# Point mutations in a nanobody against the lactose phosphotransferase system repressor

Target, the lactose phosphotransferase system repressor from Actinomycetes: MLPVERHEAIVEAVGTAQAISTDELVRRLGVSAETVRRDLAYLEERGALRRVHGGAAAVADHRPIEPSYSERTMIRHQAKAQLARVAAGLLENGQTVIIDIGTTAVAVAQAIPRAFTGTVITPSLPVAVELADRPGIELLLAGGRVRAGDLACSNAHTKAFFTDVYADIALLGSGGVDAAAGLTDFHLDEIDVRRTIIANSARSYILADSSKLGQVAPYRVCDLSAVNGLITDQNTDPAVAAALEETGGVVMPARPASA

Starting nanobody: QVQLVESGGALVQPGGSLRLSCAASGFTFSKLFFRWYRQAPGKEREWVAGINPGRGATSYEDSVEGRFTISRDDARNTVYLQMNSLKPEDTAVYYCAAILHRGGSNTEEYWGQGTQVTVSS

Numbering is sequential along each chain and follows no antibody scheme. In the starting complex, the nanobody's CDR1 meets target Tyr166 and Ala199 to Ala202, CDR2 binds the target backbone around Ile198, Ser225 and Thr247, and CDR3 lies across target Thr96 and Tyr166. All structures and binding outcomes here are computational predictions, not measurements. Each trial mutates the running best, initially the starting nanobody, and is compared with it.

## Trial 1: G104D

Gly104 in CDR3, whose backbone hydrogen-bonds to target Thr96, becomes aspartate. Predicted binding is reduced. The variant has no reliable modelled pose, so a poor fit of the added bulk or charge is only a possibility.

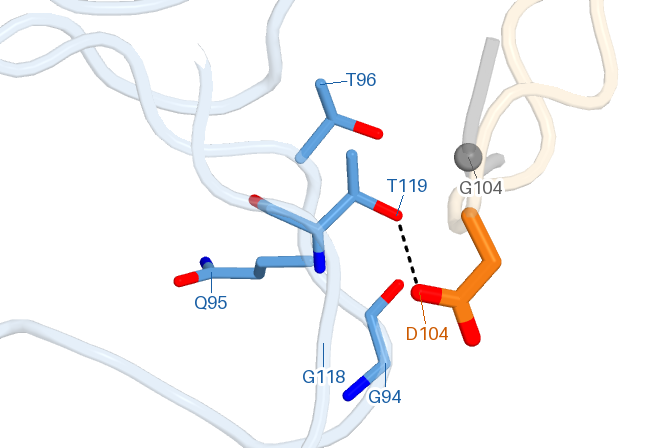
G104D, with the old residue in gray, the new one in orange and target residues, including Thr96 and Thr119, in blue. In every panel, a dashed line is a polar contact in that particular model; some don't hold up in repeat predictions, and the text doesn't count them.

## Trial 2: S105L

Ser105 in CDR3, which grazes target Leu140, becomes leucine. The mutation is predicted to improve binding and is carried forward. Leu105 rests against target Leu140 and Val165, probably covering a hydrophobic patch that serine is too short and polar to use.

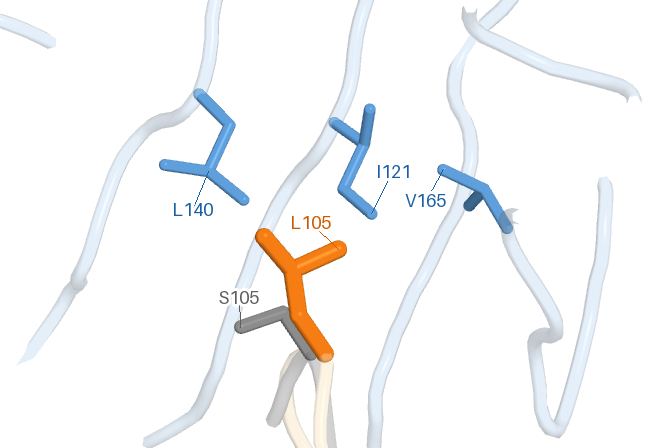
S105L beside target Ile121, Leu140 and Val165.

## Trial 3: F33I

Isoleucine replaces Phe33 in CDR1, which lies against target Tyr166, Asn200, Ser201 and Ala202. Predicted binding is sharply reduced. No dependable pose emerges, which suggests that a branched aliphatic side chain cannot stand in for the flat ring.

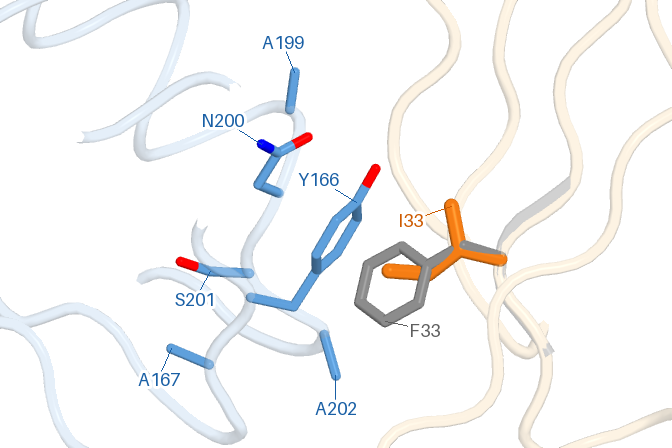
F33I laid onto the earlier design's pose, near target Tyr166 and Asn200.

## Trial 4: R55Q

Arg55 in CDR2, hydrogen-bonded to the backbone of target Ser225, Val227 and Thr247, becomes glutamine. Predicted binding is essentially unchanged, and arginine stays. Gln55 bonds instead to target Asn228, while binder His101 gains a bond to the backbone of target Tyr166. These contacts may offset those lost.

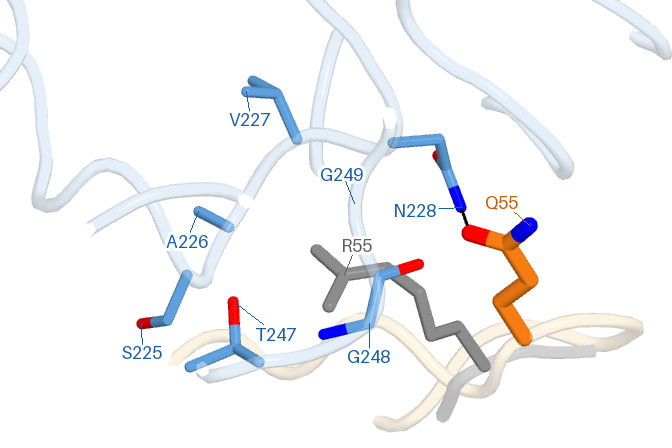
R55Q among target Ser225, Val227, Asn228 and Thr247.

## Trial 5: G103L

Gly103 in CDR3, in marginal contact with target Thr96, becomes leucine. The variant is predicted to bind far worse. It cannot be placed with confidence; the loop may need glycine's flexibility or lack room for leucine.

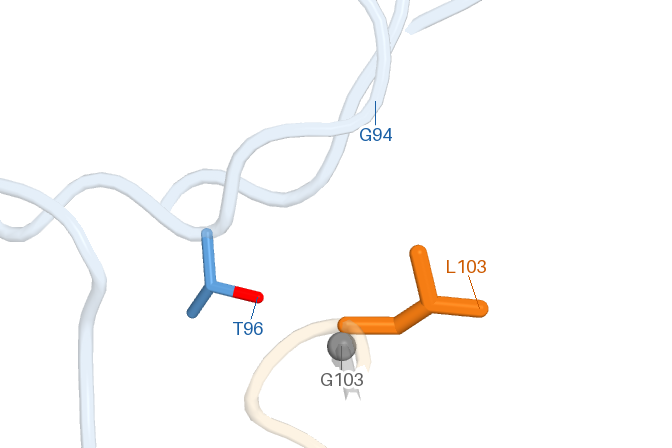
G103L laid onto the earlier design's pose, beside target Gly94 and Thr96.

## Trial 6: G104A

Alanine adds a methyl group at Gly104, where the binder backbone bonds to target Thr96. The mutation is predicted to be neutral and is not retained. Ala104 keeps that bond and contacts target Ile121. Binder His101 trades its bond to target Thr96 for one to the Tyr166 backbone, and binder Leu105 leaves target Val165, so gains and losses plausibly cancel.

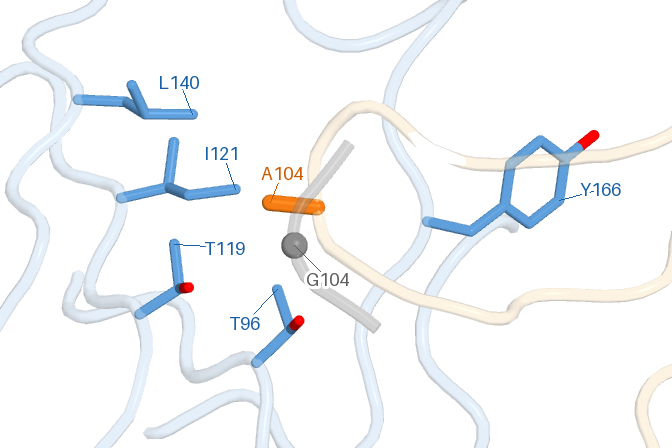
G104A near target Thr96, Ile121 and Tyr166.

## Trial 7: L105G

Glycine removes the binder's Leu105 side chain from its place against target Leu140 and Val165. This is predicted to be strongly deleterious. Gly105 only brushes target Leu140 and Asp164, and binder His101 loses its bond to target Thr96. Together with the serine comparison, this points to the value of hydrophobic bulk here.

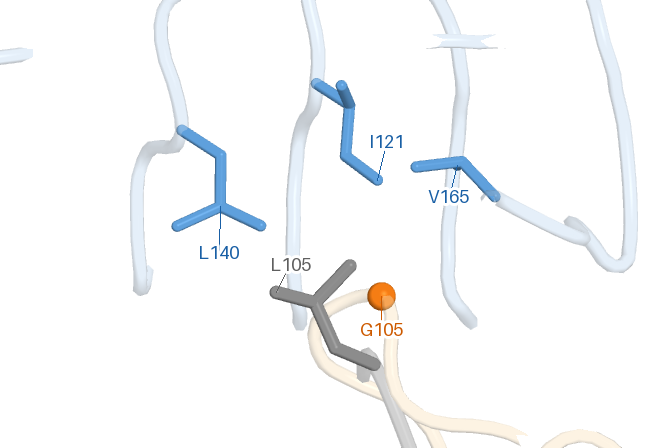
L105G beside target Ile121, Leu140 and Val165.

## Trial 8: G104R

Binder Gly104, with its backbone bond to target Thr96, becomes arginine. The variant is predicted to bind worse. The bond persists and the side chain adds no contact, so the contacts leave the decline unexplained.

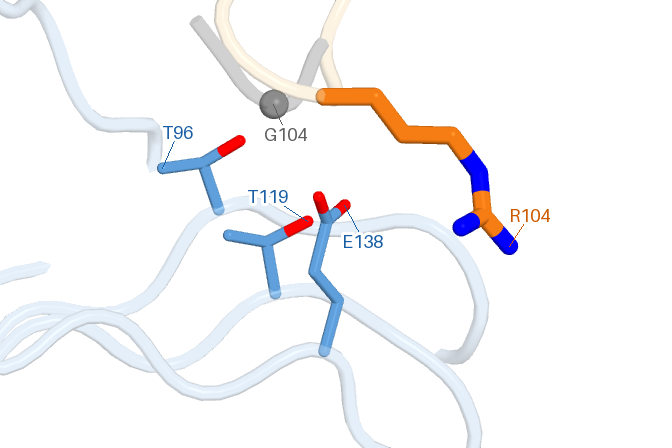
G104R near target Thr96, Thr119 and Glu138.

## Trial 9: P53N

Pro53 in CDR2, seated against target Ala202, becomes asparagine. Predicted binding is improved, and the running best is now S105L+P53N.

Asn53 keeps the same contact, but other residues rearrange. Binder Arg35 leaves target Ala199 and Asn200 to lie against Thr163, bond to its backbone and form a salt bridge with Asp164. Binder Asn52 loses a bond to the backbone of target Ala199. Removing proline's constraint may let the interface settle differently.

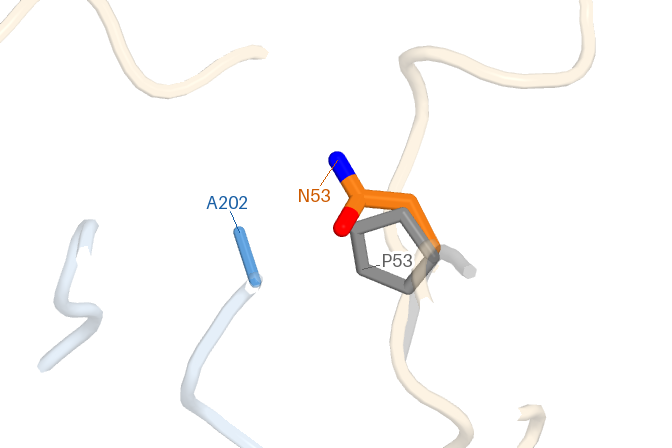
P53N beside target Ala202, with the old binder laid onto the new pose.

## Trial 10: G104Y

Tyrosine replaces binder Gly104, still bonded through its backbone to target Thr96. Predicted binding is greatly reduced. Tyr104 keeps the bond and contacts target Ile121, Leu140 and Val165, yet binder Trp47, Asn52 and Tyr60 lose contacts with target Thr163, Ala199 and Lys159, respectively. Despite some gains elsewhere, accommodating the ring appears to shift the binder unfavorably.

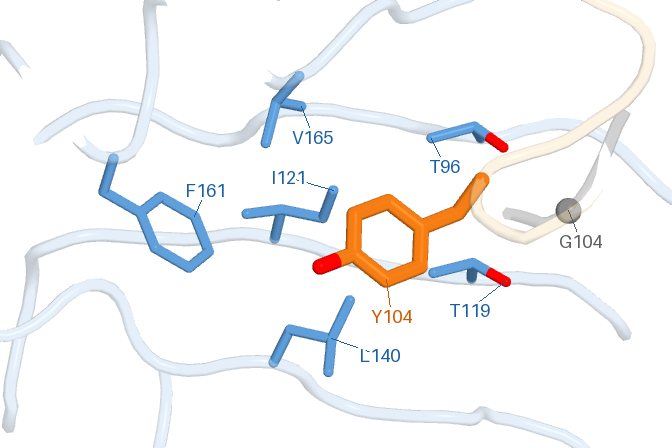
G104Y among target Thr96, Ile121, Leu140 and Val165.

## Trial 11: S59Y

Ser59 in CDR2, lightly touching target Arg195, Thr196 and Ala199, becomes tyrosine. The mutation is predicted to impair binding severely. No credible pose results, perhaps because the ring is too large for the space beside this target helix.

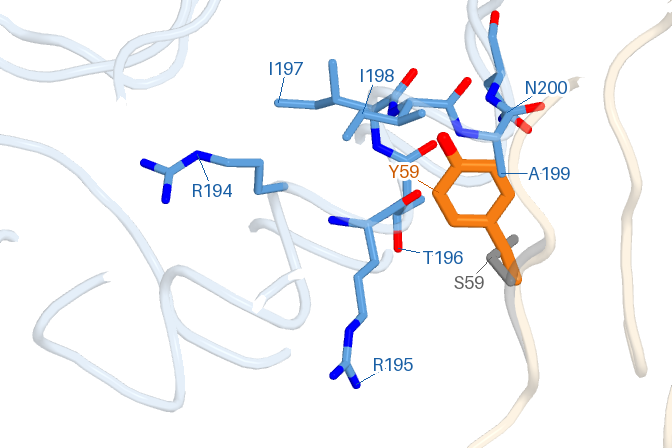
S59Y laid onto the earlier design's pose, near target Arg195, Thr196 and Ala199.

## Trial 12: R35L

Leucine replaces Arg35 in CDR1, which bonds to target Tyr166 and the Thr163 backbone and pairs with target Asp164. The variant is predicted to bind much worse. Its pose is uncertain, consistent with leucine's inability to make any of these polar interactions.

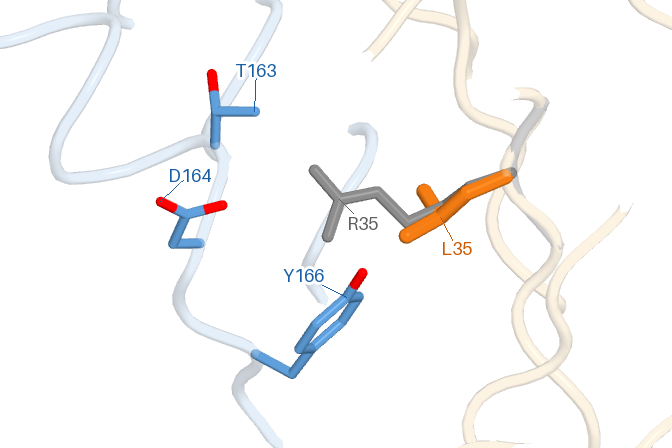
R35L laid onto the earlier design's pose, near target Thr163, Asp164 and Tyr166.

## Trial 13: S59D

Binder Ser59, at the edge of target Arg195, Thr196 and Ala199, becomes aspartate. The mutation is predicted to be beneficial, making S105L+P53N+S59D the running best.

Asp59 forms a salt bridge with target Lys159 and both touches and hydrogen-bonds to target Thr196. Binder Tyr60 and Asp62 give up their own contacts with that lysine, while a like-charge approach between binder Glu65 and target Asp192 disappears. A short acid probably suits this spot by reaching both partners without crowding.

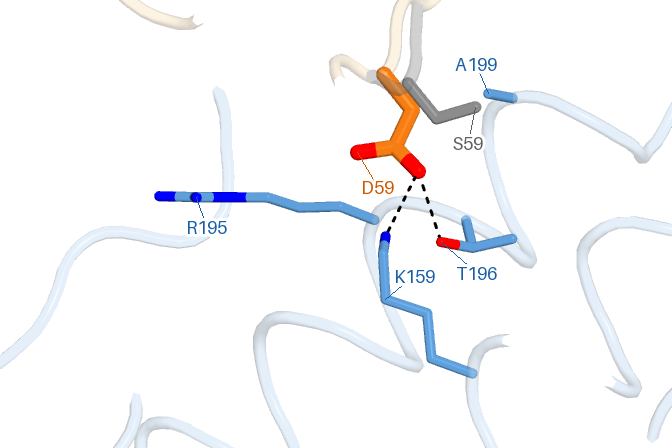
S59D beside target Lys159, Arg195 and Thr196.

## Trial 14: N53L

Binder Asn53, against target Ala202, becomes leucine. Predicted binding is about the same, so asparagine remains. Leu53 makes the same contact, suggesting that the earlier gain owes more to losing proline than to asparagine's amide.

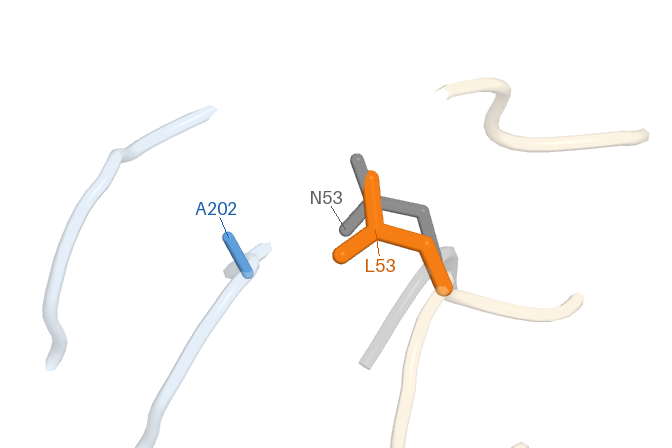
N53L beside target Ala202.

## Trial 15: F33G

Glycine removes the binder's Phe33 ring from target Tyr166 and Asn200 to Ala202. Predicted binding is reduced. Gly33 scarcely reaches target Tyr166. Binder Arg35 exchanges its bond to that tyrosine for bonds to target Asn200 and the Val165 backbone, and the binder's Asn53 backbone bonds to the tyrosine instead. This may partly compensate in a way isoleucine does not allow, although the two trials start from different designs.

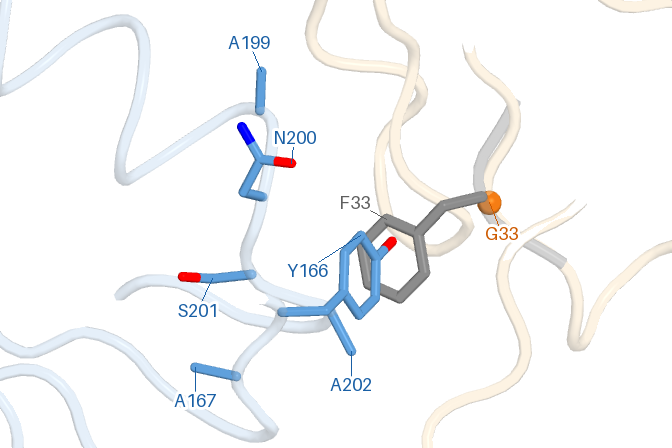
F33G near target Tyr166, Asn200, Ser201 and Ala202.

## Trial 16: G54W

Gly54 in CDR2, just within reach of target Ala202, becomes tryptophan. This is predicted to be highly deleterious. Trp54 contacts target Val227 and Asn228, while binder Arg55 loses contacts with target Ala226 and Val227. Since R55Q is tolerated, those losses may not be the whole cause, and loop strain could contribute.

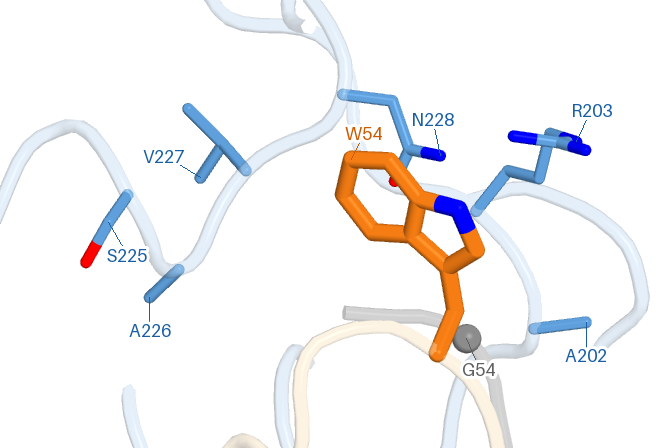
G54W near target Ala202, Ala226, Val227 and Asn228.

## Trial 17: R35V

Valine replaces binder Arg35, now hydrogen-bonded to target Tyr166 and the Thr163 backbone. Predicted binding is steeply reduced. As with leucine, no reliable pose is found, probably because a short nonpolar side chain lacks arginine's reach and hydrogen-bond donors.

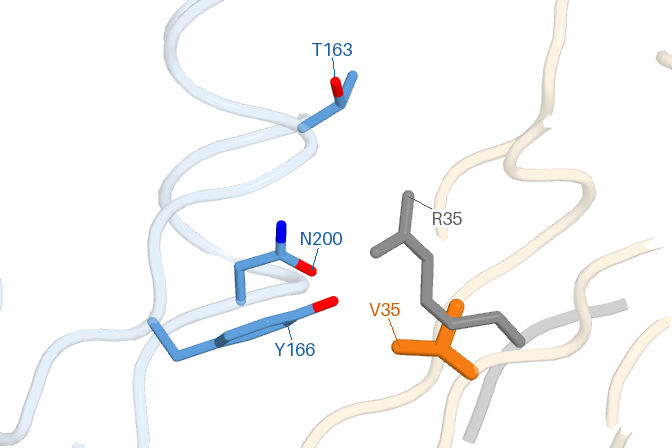
R35V near target Thr163, Tyr166 and Asn200.

## The design carrying P53N+S59D+S105L

The best design overall is P53N+S59D+S105L, which is predicted to bind far better than the start and has a confidently modelled interface.

Final sequence: QVQLVESGGALVQPGGSLRLSCAASGFTFSKLFFRWYRQAPGKEREWVAGINNGRGATDYEDSVEGRFTISRDDARNTVYLQMNSLKPEDTAVYYCAAILHRGGLNTEEYWGQGTQVTVSS

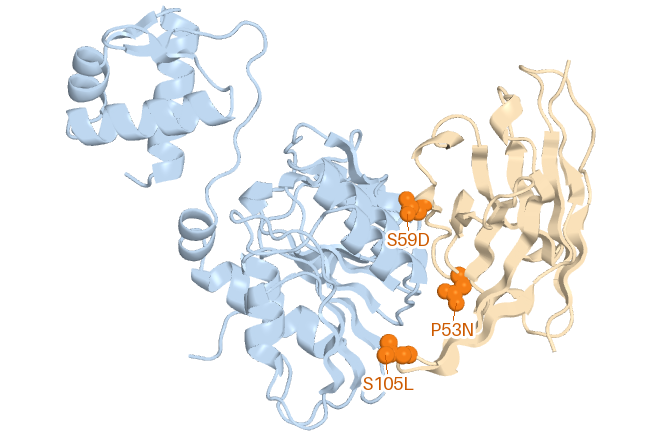
The final complex, with the target in pale blue, the binder in pale orange and side chains that differ from the start as orange spheres.

## What this target wants from a binder

The predictions favor an interface built around target Tyr166, with binder Phe33 supplying an aromatic face and Arg35 a long hydrogen-bond donor. They also favor hydrophobic leucine at binder position 105 against target Leu140, and a short acid at position 59 between target Lys159 and Thr196.

In CDR2, Asn52 and Arg55 bond to the target backbone, though glutamine serves about as well at 55. Position 53 accepts asparagine or leucine, and proline appears less suitable.

The predictions disfavor aliphatic replacements for Arg35, loss of the Phe33 ring or Leu105 side chain, and tyrosine at 59. Binder positions 54, 103 and 104 are best kept small: glycine at each, with alanine tolerated at 104. A large side chain there can add local contacts and still reduce predicted binding overall.